The target was an N-acetyltransferase from Lactobacillus.

Target sequence: MYNPQDPHQFFETYDNNDVLVCRWTMDQIDRKDGTVWVMNHFFFVPTEDSKKSMPRLLDDEMDTVLDIAKESGYPIWPLDPLIIDYFEKHPEFHQIWYHRPFKR

Starting minibinder sequence: MKKLSLKSENGMVHDFIEDNGEYSLEISNPDGSEPYVPELDEYEYLLLIAVSMGLKTKEEALEAIETMSLNGVPAFEIKAPTWTRYEVTFEEN

Co-folded model of the target and the binder:
């Protein structure tokens, strides 16, 4: 469960057989222009089953990420390549996508 | 000048650079696209290194950098968390 008082969030996703399929983190960092959530640890267990389920799992997991960003009021700074690719392809994340302040 | 390079399994590279008190991060994609280069202060630099290495604090990040400086890096594989491997290089002038 998300704890807004903990700046270091750790998540695990399990399949219907209680087998771990994904782990990721969200960590608060204080930048000059405000606090952001950093996402730079995102790991799928590399199996044929996880590869097939990854798009649906990722959608569900990113819904959680989006909810946390909206609830906390802090944007997301994606440093993990999978998350960066996801944000590029899903416009609803652009509003909470933290870039360098000067790129906008 | 200090440069810590973390290469992820997918080929993305995070270059953490310190040069005369100037701090930066350069994020390069393996496809050759333009790198993302956020500017950092010292605090952000150390905390991002800590997060990347699976550490909790800037003090732990400082200790890791010092260890790499003294012992060299090609012998280190950094795991953060336990399922992620980085190919690590460290350069210091």
């Amino acid at each position: 469960m998300y704890n807004p008082q903990d700046p270091h969030q750790f998540f695990e996703t399990y399949d219907n057989n209680d087998v771990l399929v994904c782990r990721w983190t969200m960590d608060q960092i204080d930048r000059k222009d405000g606090t952001v959530w950093v996402m730079n640890h995102f790991f799928f267990v590399p199996t044929e089953d996880s590869k097939k389920s990854m798009p649906r799992l990722l959608d569900d997991e990113m819904d959680t990420v989006l909810d946390i960003a909206k609830e906390s009021g802090y944007p997301i700074w994606p440093l993990d390549p999978l998350i960066i690719d996801y944000f590029e392809k899903h416009p609803e994340f652009h509003q909470i996508w933290y870039h360098r302040p000067f790129k906008r | 000048m200090k440069k810590l390079s973390l290469k992820s399994e997918n080929g993305m590279v995070h270059d953490f650079i310190e040069d005369n008190g100037e701090y930066s991060l350069e994020i390069s994609n393996p496809d050759g696209s333009e790198p993302y280069v956020p500017e950092l202060d010292e605090y952000e630099y150390l905390l991002l290194i800590a997060v990347s290495m699976g550490l909790k604090t800037k003090e732990e990040a400082l200790e890791a950098i010092e260890t790499m400086s003294l012992n060299g890096v090609p012998a280190f594989e950094i795991k953060a968390p336990t399922w992620t491997r980085y190919e690590v290089t460290f350069e210091e002038n």

All structures and binding outcomes below are predictions from modelled interfaces, not measurements.

## Trial 1: L40H

L40H replaced a binder loop leucine that rested against target W77. Carrying this mutation, the binder was predicted to be impaired in binding relative to its parent, the starting design. The variant could not be placed reliably on the target, but a polar imidazole may suit the tryptophan ring less well than leucine does.

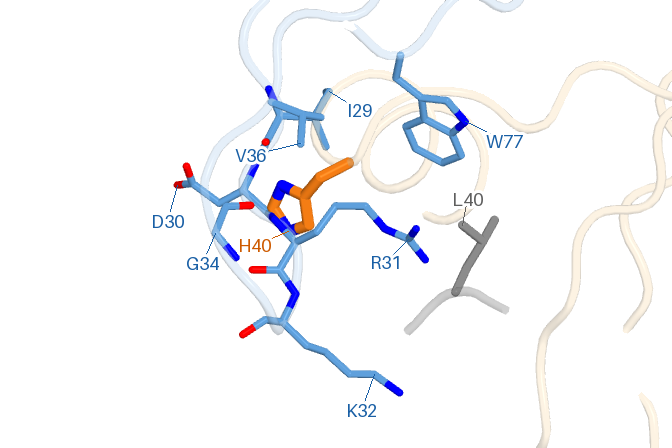
L40H overlaid on the parent's pose near target I29, R31 and W77, with the old side chain gray, the new one orange and target residues blue. Throughout, dashed lines are the polar contacts of just the one model drawn; the text counts only contacts that most of the models share.

## Trial 2: E44Q

E44Q neutralized a glutamate in binder helix 1 that lay against target R31 and formed a salt bridge with it. The mutation weakened predicted affinity. No dependable model of the complex emerged; since glutamine keeps the size of glutamate, the lost charge pairing was the likely cause.

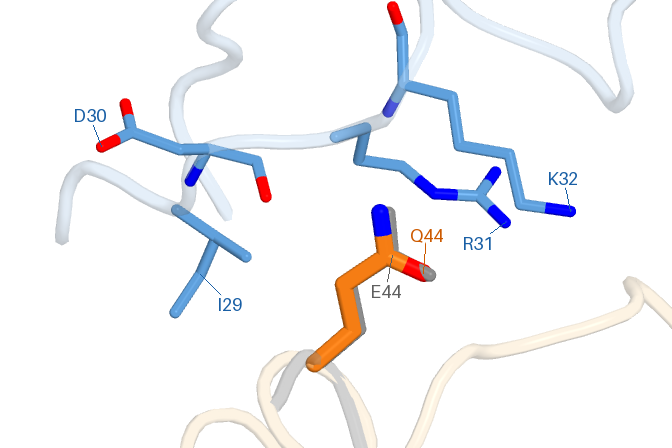
E44Q overlaid on the parent's pose, beside target D30, R31 and K32.

## Trial 3: L48Y/K56R

L48Y/K56R changed a helix 1 leucine nestled among target I29, V38, W77 and L79, and a loop lysine that only grazed target H8. With both substitutions, the modelled interaction was undermined. The binding geometry was uncertain. Tyrosine may have crowded the hydrophobic patch, although this trial could not separate the two mutations.

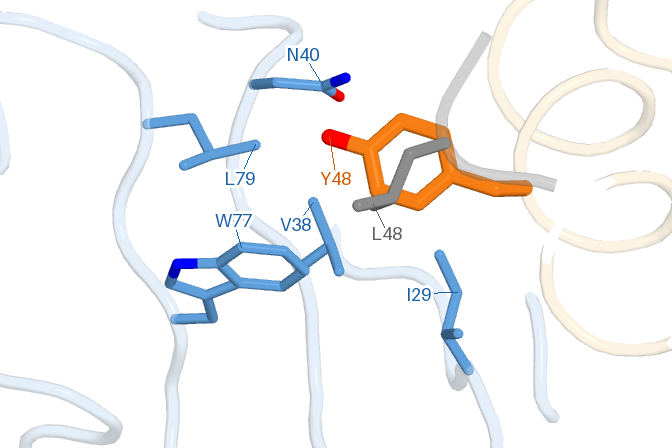
L48Y among target I29, V38, N40, W77 and L79.

## Trial 4: P38H

P38H replaced a proline in binder strand 4 that contacted target W77. It was predicted to make a far tighter binder, and the variant became the parent.

The binder shifted on the target. H38 hydrogen-bonded to target W77 and the H99 backbone, and packed against W77, H99 and P101. Binder E9 reached target F43, while binder N10 and E34 gained hydrogen bonds to target F44 and K103, respectively; binder Y36 lost its bond to W77. The gain could have come from the imidazole or from removing proline, which restricts a strand's backbone.

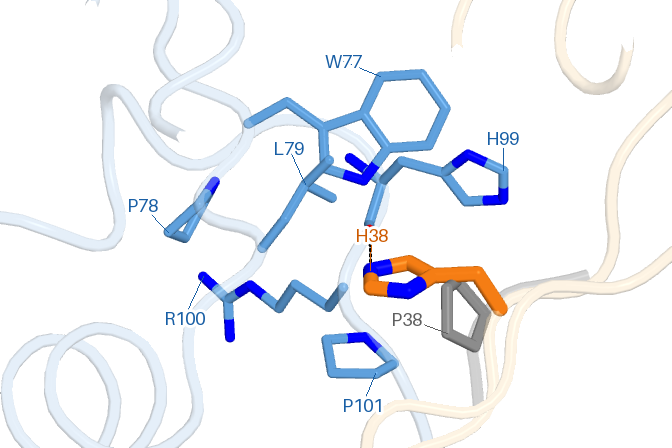
P38H near target W77, H99 and P101, with the old binder overlaid on the new pose.

## Trial 5: L47P

L47P altered a helix 1 leucine that made only marginal contact with target I29. With it, the modelled complex seemed just as tightly bound, and the parent was kept. P47 packed against I29 and binder V51 gained contacts with target I29 and V38, while binder N10 and Y43 lost hydrogen bonds. Proline usually strains a helix, but here gains and losses may have balanced.

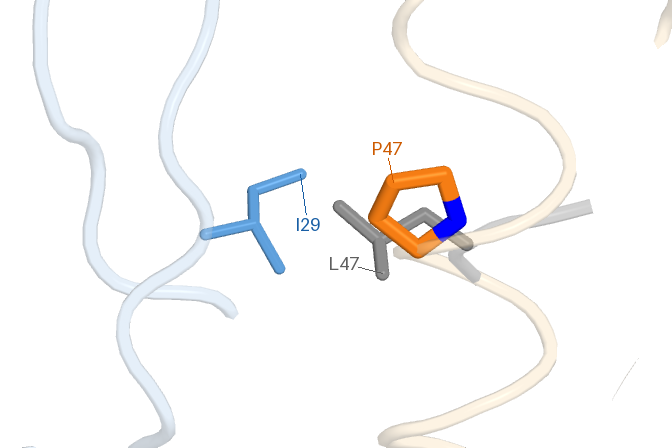
L47P beside target I29.

## Trial 6: L48Y

L48Y, now made alone, enlarged the helix 1 leucine that touched target V38 and W77. Carrying it, the binder was predicted to be severely impaired relative to the parent. No trustworthy binding arrangement was found. The tyrosine was thus unfavorable without K56R, probably because its bulky ring and hydroxyl fitted poorly into this nonpolar site.

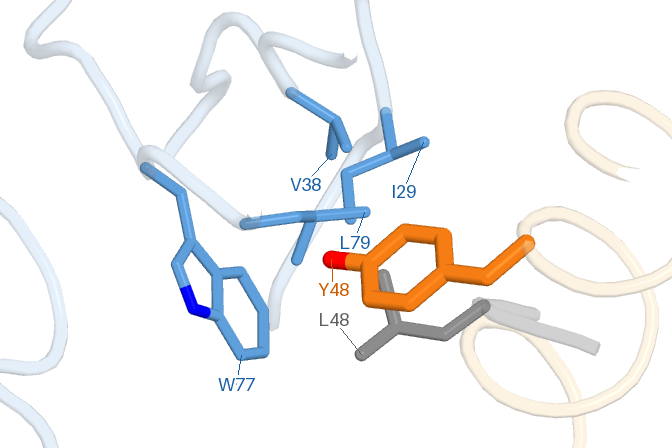
L48Y with target I29, V38, W77 and L79.

## Trial 7: E34R

E34R reversed the charge of a binder loop residue whose backbone hydrogen-bonded to target K103. The mutation lowered predicted affinity. R34 sat close to target R104, suggesting repulsion between the positive charges. Binder P35 and Y36 gained hydrogen bonds, but binder N10 lost its bond to target F44, and binder V37 its packing against target F102.

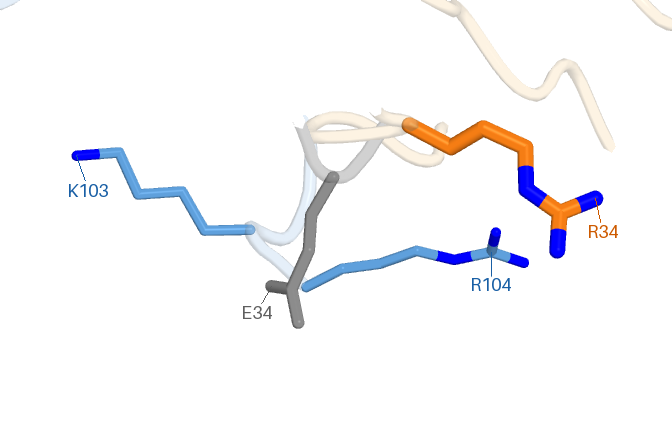
E34R beside target K103 and R104.

## Trial 8: Y43D

Y43D replaced a helix 1 tyrosine that hydrogen-bonded to the target D30 backbone and leaned on target R31. Owing to this mutation, the modelled interaction was reinforced, and P38H/Y43D became the parent. D43 kept the contact with R31 and added a salt bridge. An acid probably complemented this arginine better than the neutral aromatic ring had.

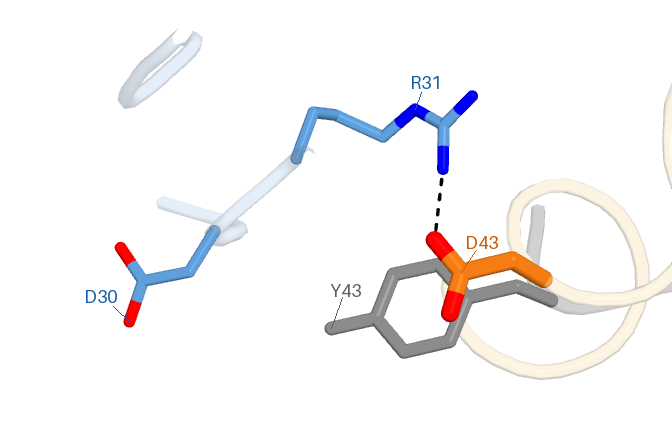
Y43D beside target D30 and R31.

## Trial 9: T82N

T82N changed a binder loop threonine that had no consistent contact with the target. The predicted binding was neither tighter nor looser, so the parent stayed. N82 touched target F10 and T25, bonded through its backbone to target R23, and hydrogen-bonded to the target H41 backbone. Binder W83 lost its packing against R23, which may have offset these additions.

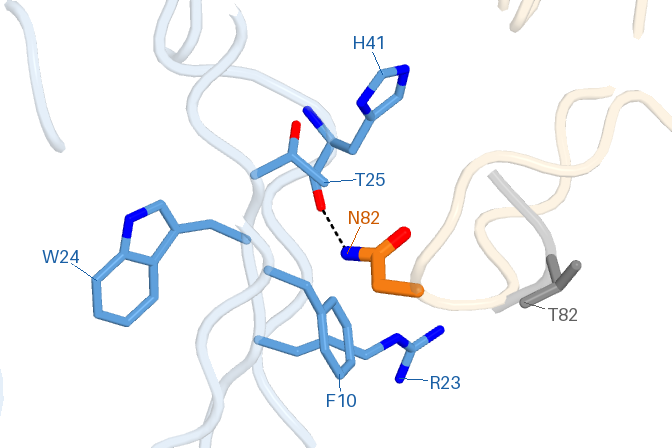
T82N near target F10, R23, T25 and H41, with the old binder overlaid on the new pose.

## Trial 10: T82N/W83G

T82N/W83G paired the same loop substitution with removal of a strand 6 tryptophan that lay against target F10, R23 and T25. With both, the modelled complex seemed more tightly bound, and both were carried into the parent.

The backbones of N82 and G83 hydrogen-bonded to R23, which also gained a salt bridge with binder E9 and a hydrogen bond with binder T84. Binder P81 moved its packing from target H41 to F10. Because T82N alone had been neutral, the gain appeared to require W83G, by itself or together with N82. Removing the indole may have let polar groups gather around R23.

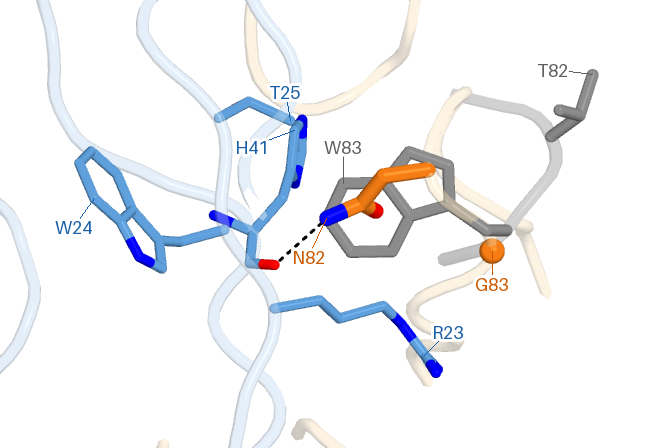
T82N/W83G near target R23, T25 and H41, with the old binder overlaid on the new pose.

## Trial 11: L40I/L48I

L40I/L48I changed two binder leucines that both contacted target W77, with L48 also touching target V38 and L79. Carrying the pair, the binder was unchanged in predicted binding, and neither was retained. I40 contacted target W77 and H99, and I48 kept V38 and W77, while binder Y36 and E44 lost hydrogen bonds. Similar size and nonpolar character probably sufficed despite the different branching.

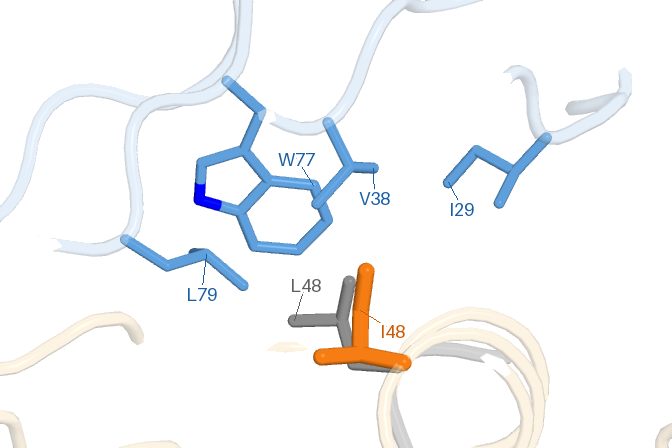
L48I among target I29, V38, W77 and L79.

## Trial 12: E34S

E34S removed the charge from the loop glutamate whose backbone bonded to target K103. It left predicted affinity as it was, and the parent stood. S34 preserved that bond, and both it and binder P35 hydrogen-bonded to the target R104 backbone. A negative charge therefore seemed unnecessary here, even though arginine had been unfavorable.

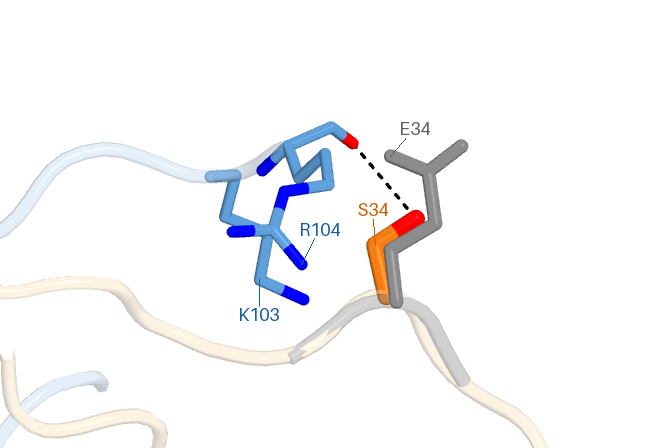
E34S beside target K103 and R104.

## Trial 13: H38A

H38A truncated the strand 4 histidine that hydrogen-bonded to target W77 and H99 and also touched target P101. The modelled interaction was undisturbed, and the parent kept histidine. A38 only brushed H99 and P101, while target H41 traded a hydrogen bond with binder Y86 for one with binder S52. The large gain from P38H thus probably owed more to removing proline than to the imidazole's contacts.

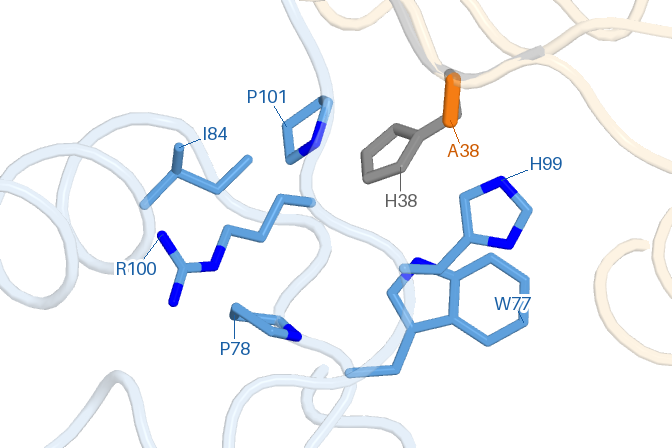
H38A near target W77, H99 and P101.

## Trial 14: E39S

E39S shortened a strand 4 glutamate that rested on target F102 and bonded through its backbone to target H99. The variant was expected to bind neither more tightly nor more loosely, and was not adopted. S39 kept the backbone bond, but the F102 contact disappeared, as did the bond from binder E44 to H99. The side chain at position 39 apparently contributed little.

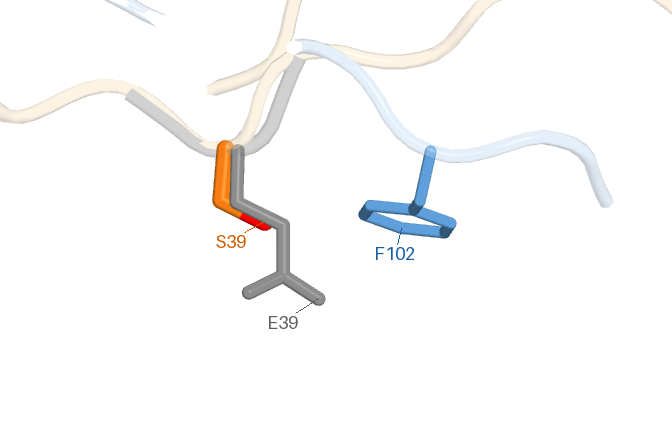
E39S beside target F102.

## Trial 15: M12F

M12F put an aromatic ring in place of a strand 2 methionine that touched target P81. With it, the modelled complex seemed as tightly bound as before, leaving the parent in place. F12 reached target F44 and L82 as well as P81. The contacts did not explain why this broader packing brought no benefit.

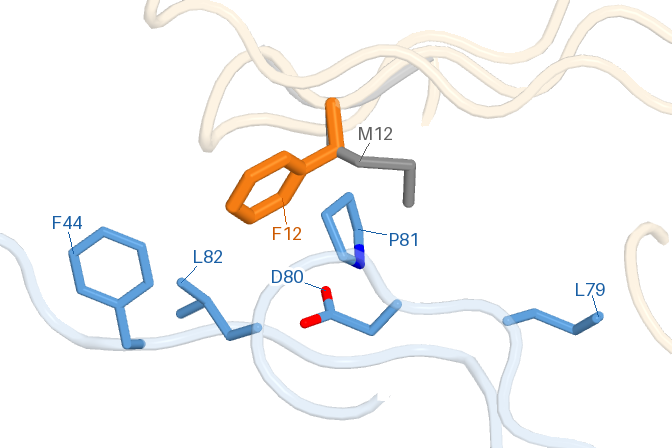
M12F near target F44, P81 and L82.

## Trial 16: M12V/E39M

M12V/E39M changed the binder methionine against target P81 and the glutamate that contacted target H99 and F102. Carrying both, the binder matched the parent in predicted binding and did not replace it. V12 and M39 preserved those contacts. Binder Y86 gained a hydrogen bond to the target H41 backbone, while binder E44 and N82 lost bonds to target H99 and R23, respectively. Both mutated positions appeared tolerant of different side chains.

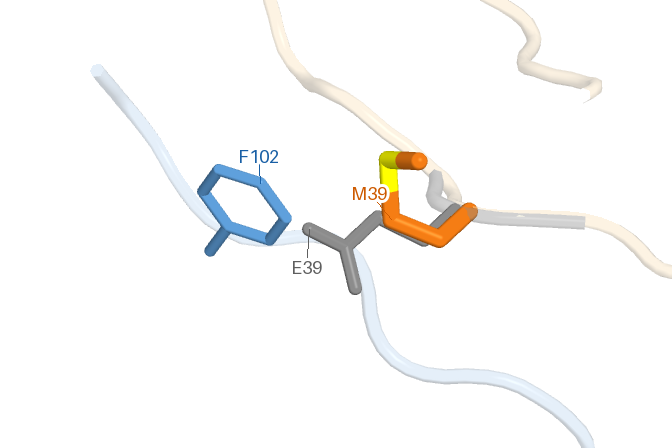
E39M beside target F102.

## Trial 17: E34D

E34D shortened the acidic loop residue whose backbone bonded to target K103. The mutation left predicted affinity about the same and was not carried forward. D34 kept the bond and packed against target R104. Glutamate, serine and aspartate were probably interchangeable because each preserved the backbone contact without adding positive charge.

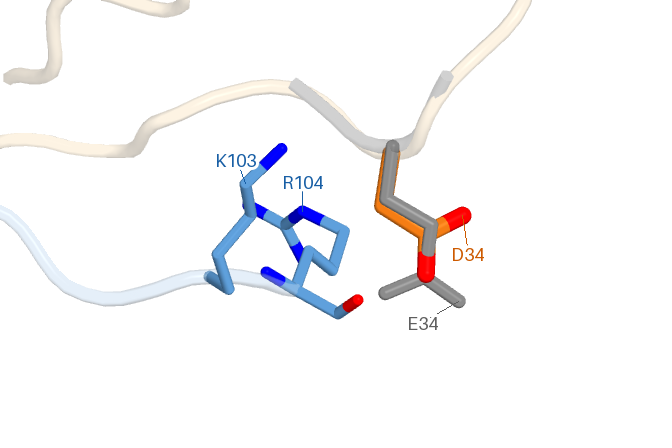
E34D beside target K103 and R104.

## Trial 18: L47I

L47I altered the branching of the helix 1 leucine resting on target I29. The strength of the modelled interaction was unaffected, and the parent was retained. I47 still touched I29, although binder D43 and L48 lost packing against target R31 and L79, respectively. As with proline, a modest nonpolar contact seemed enough here.

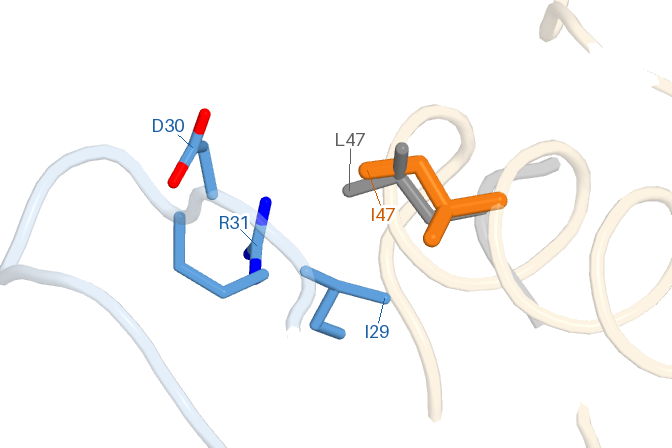
L47I near target I29, D30 and R31.

## Best design and target preferences

The best design carried P38H/Y43D/T82N/W83G. Its interface was modelled with confidence, and it was predicted to bind far better than the starting design.

Final sequence: MKKLSLKSENGMVHDFIEDNGEYSLEISNPDGSEPYVHELDEDEYLLLIAVSMGLKTKEEALEAIETMSLNGVPAFEIKAPNGTRYEVTFEEN

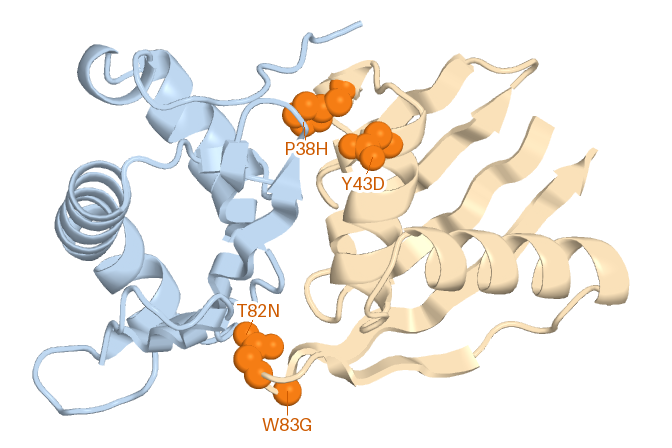
The whole final complex, with the target pale blue, the binder pale orange and side chains that differ from the start as orange spheres.

The predictions favored medium-sized aliphatic residues at binder positions 40 and 48, against the hydrophobic patch around target W77, and acids at binder positions 43 and 44, facing target R31. In strand 4, which ran alongside target H99 to F102, either histidine or alanine served at position 38. Near target R23, they favored glycine over tryptophan at binder position 83, tested only together with N82. Binder positions 12 and 47 accepted several nonpolar residues, and position 39 accepted varied chemistry, all without predicted gain.

The predictions disfavored proline at binder position 38 and tyrosine at 48 most strongly. They also argued against histidine at 40, neutral glutamine at 44, and arginine at 34, beside the target's basic K103 and R104.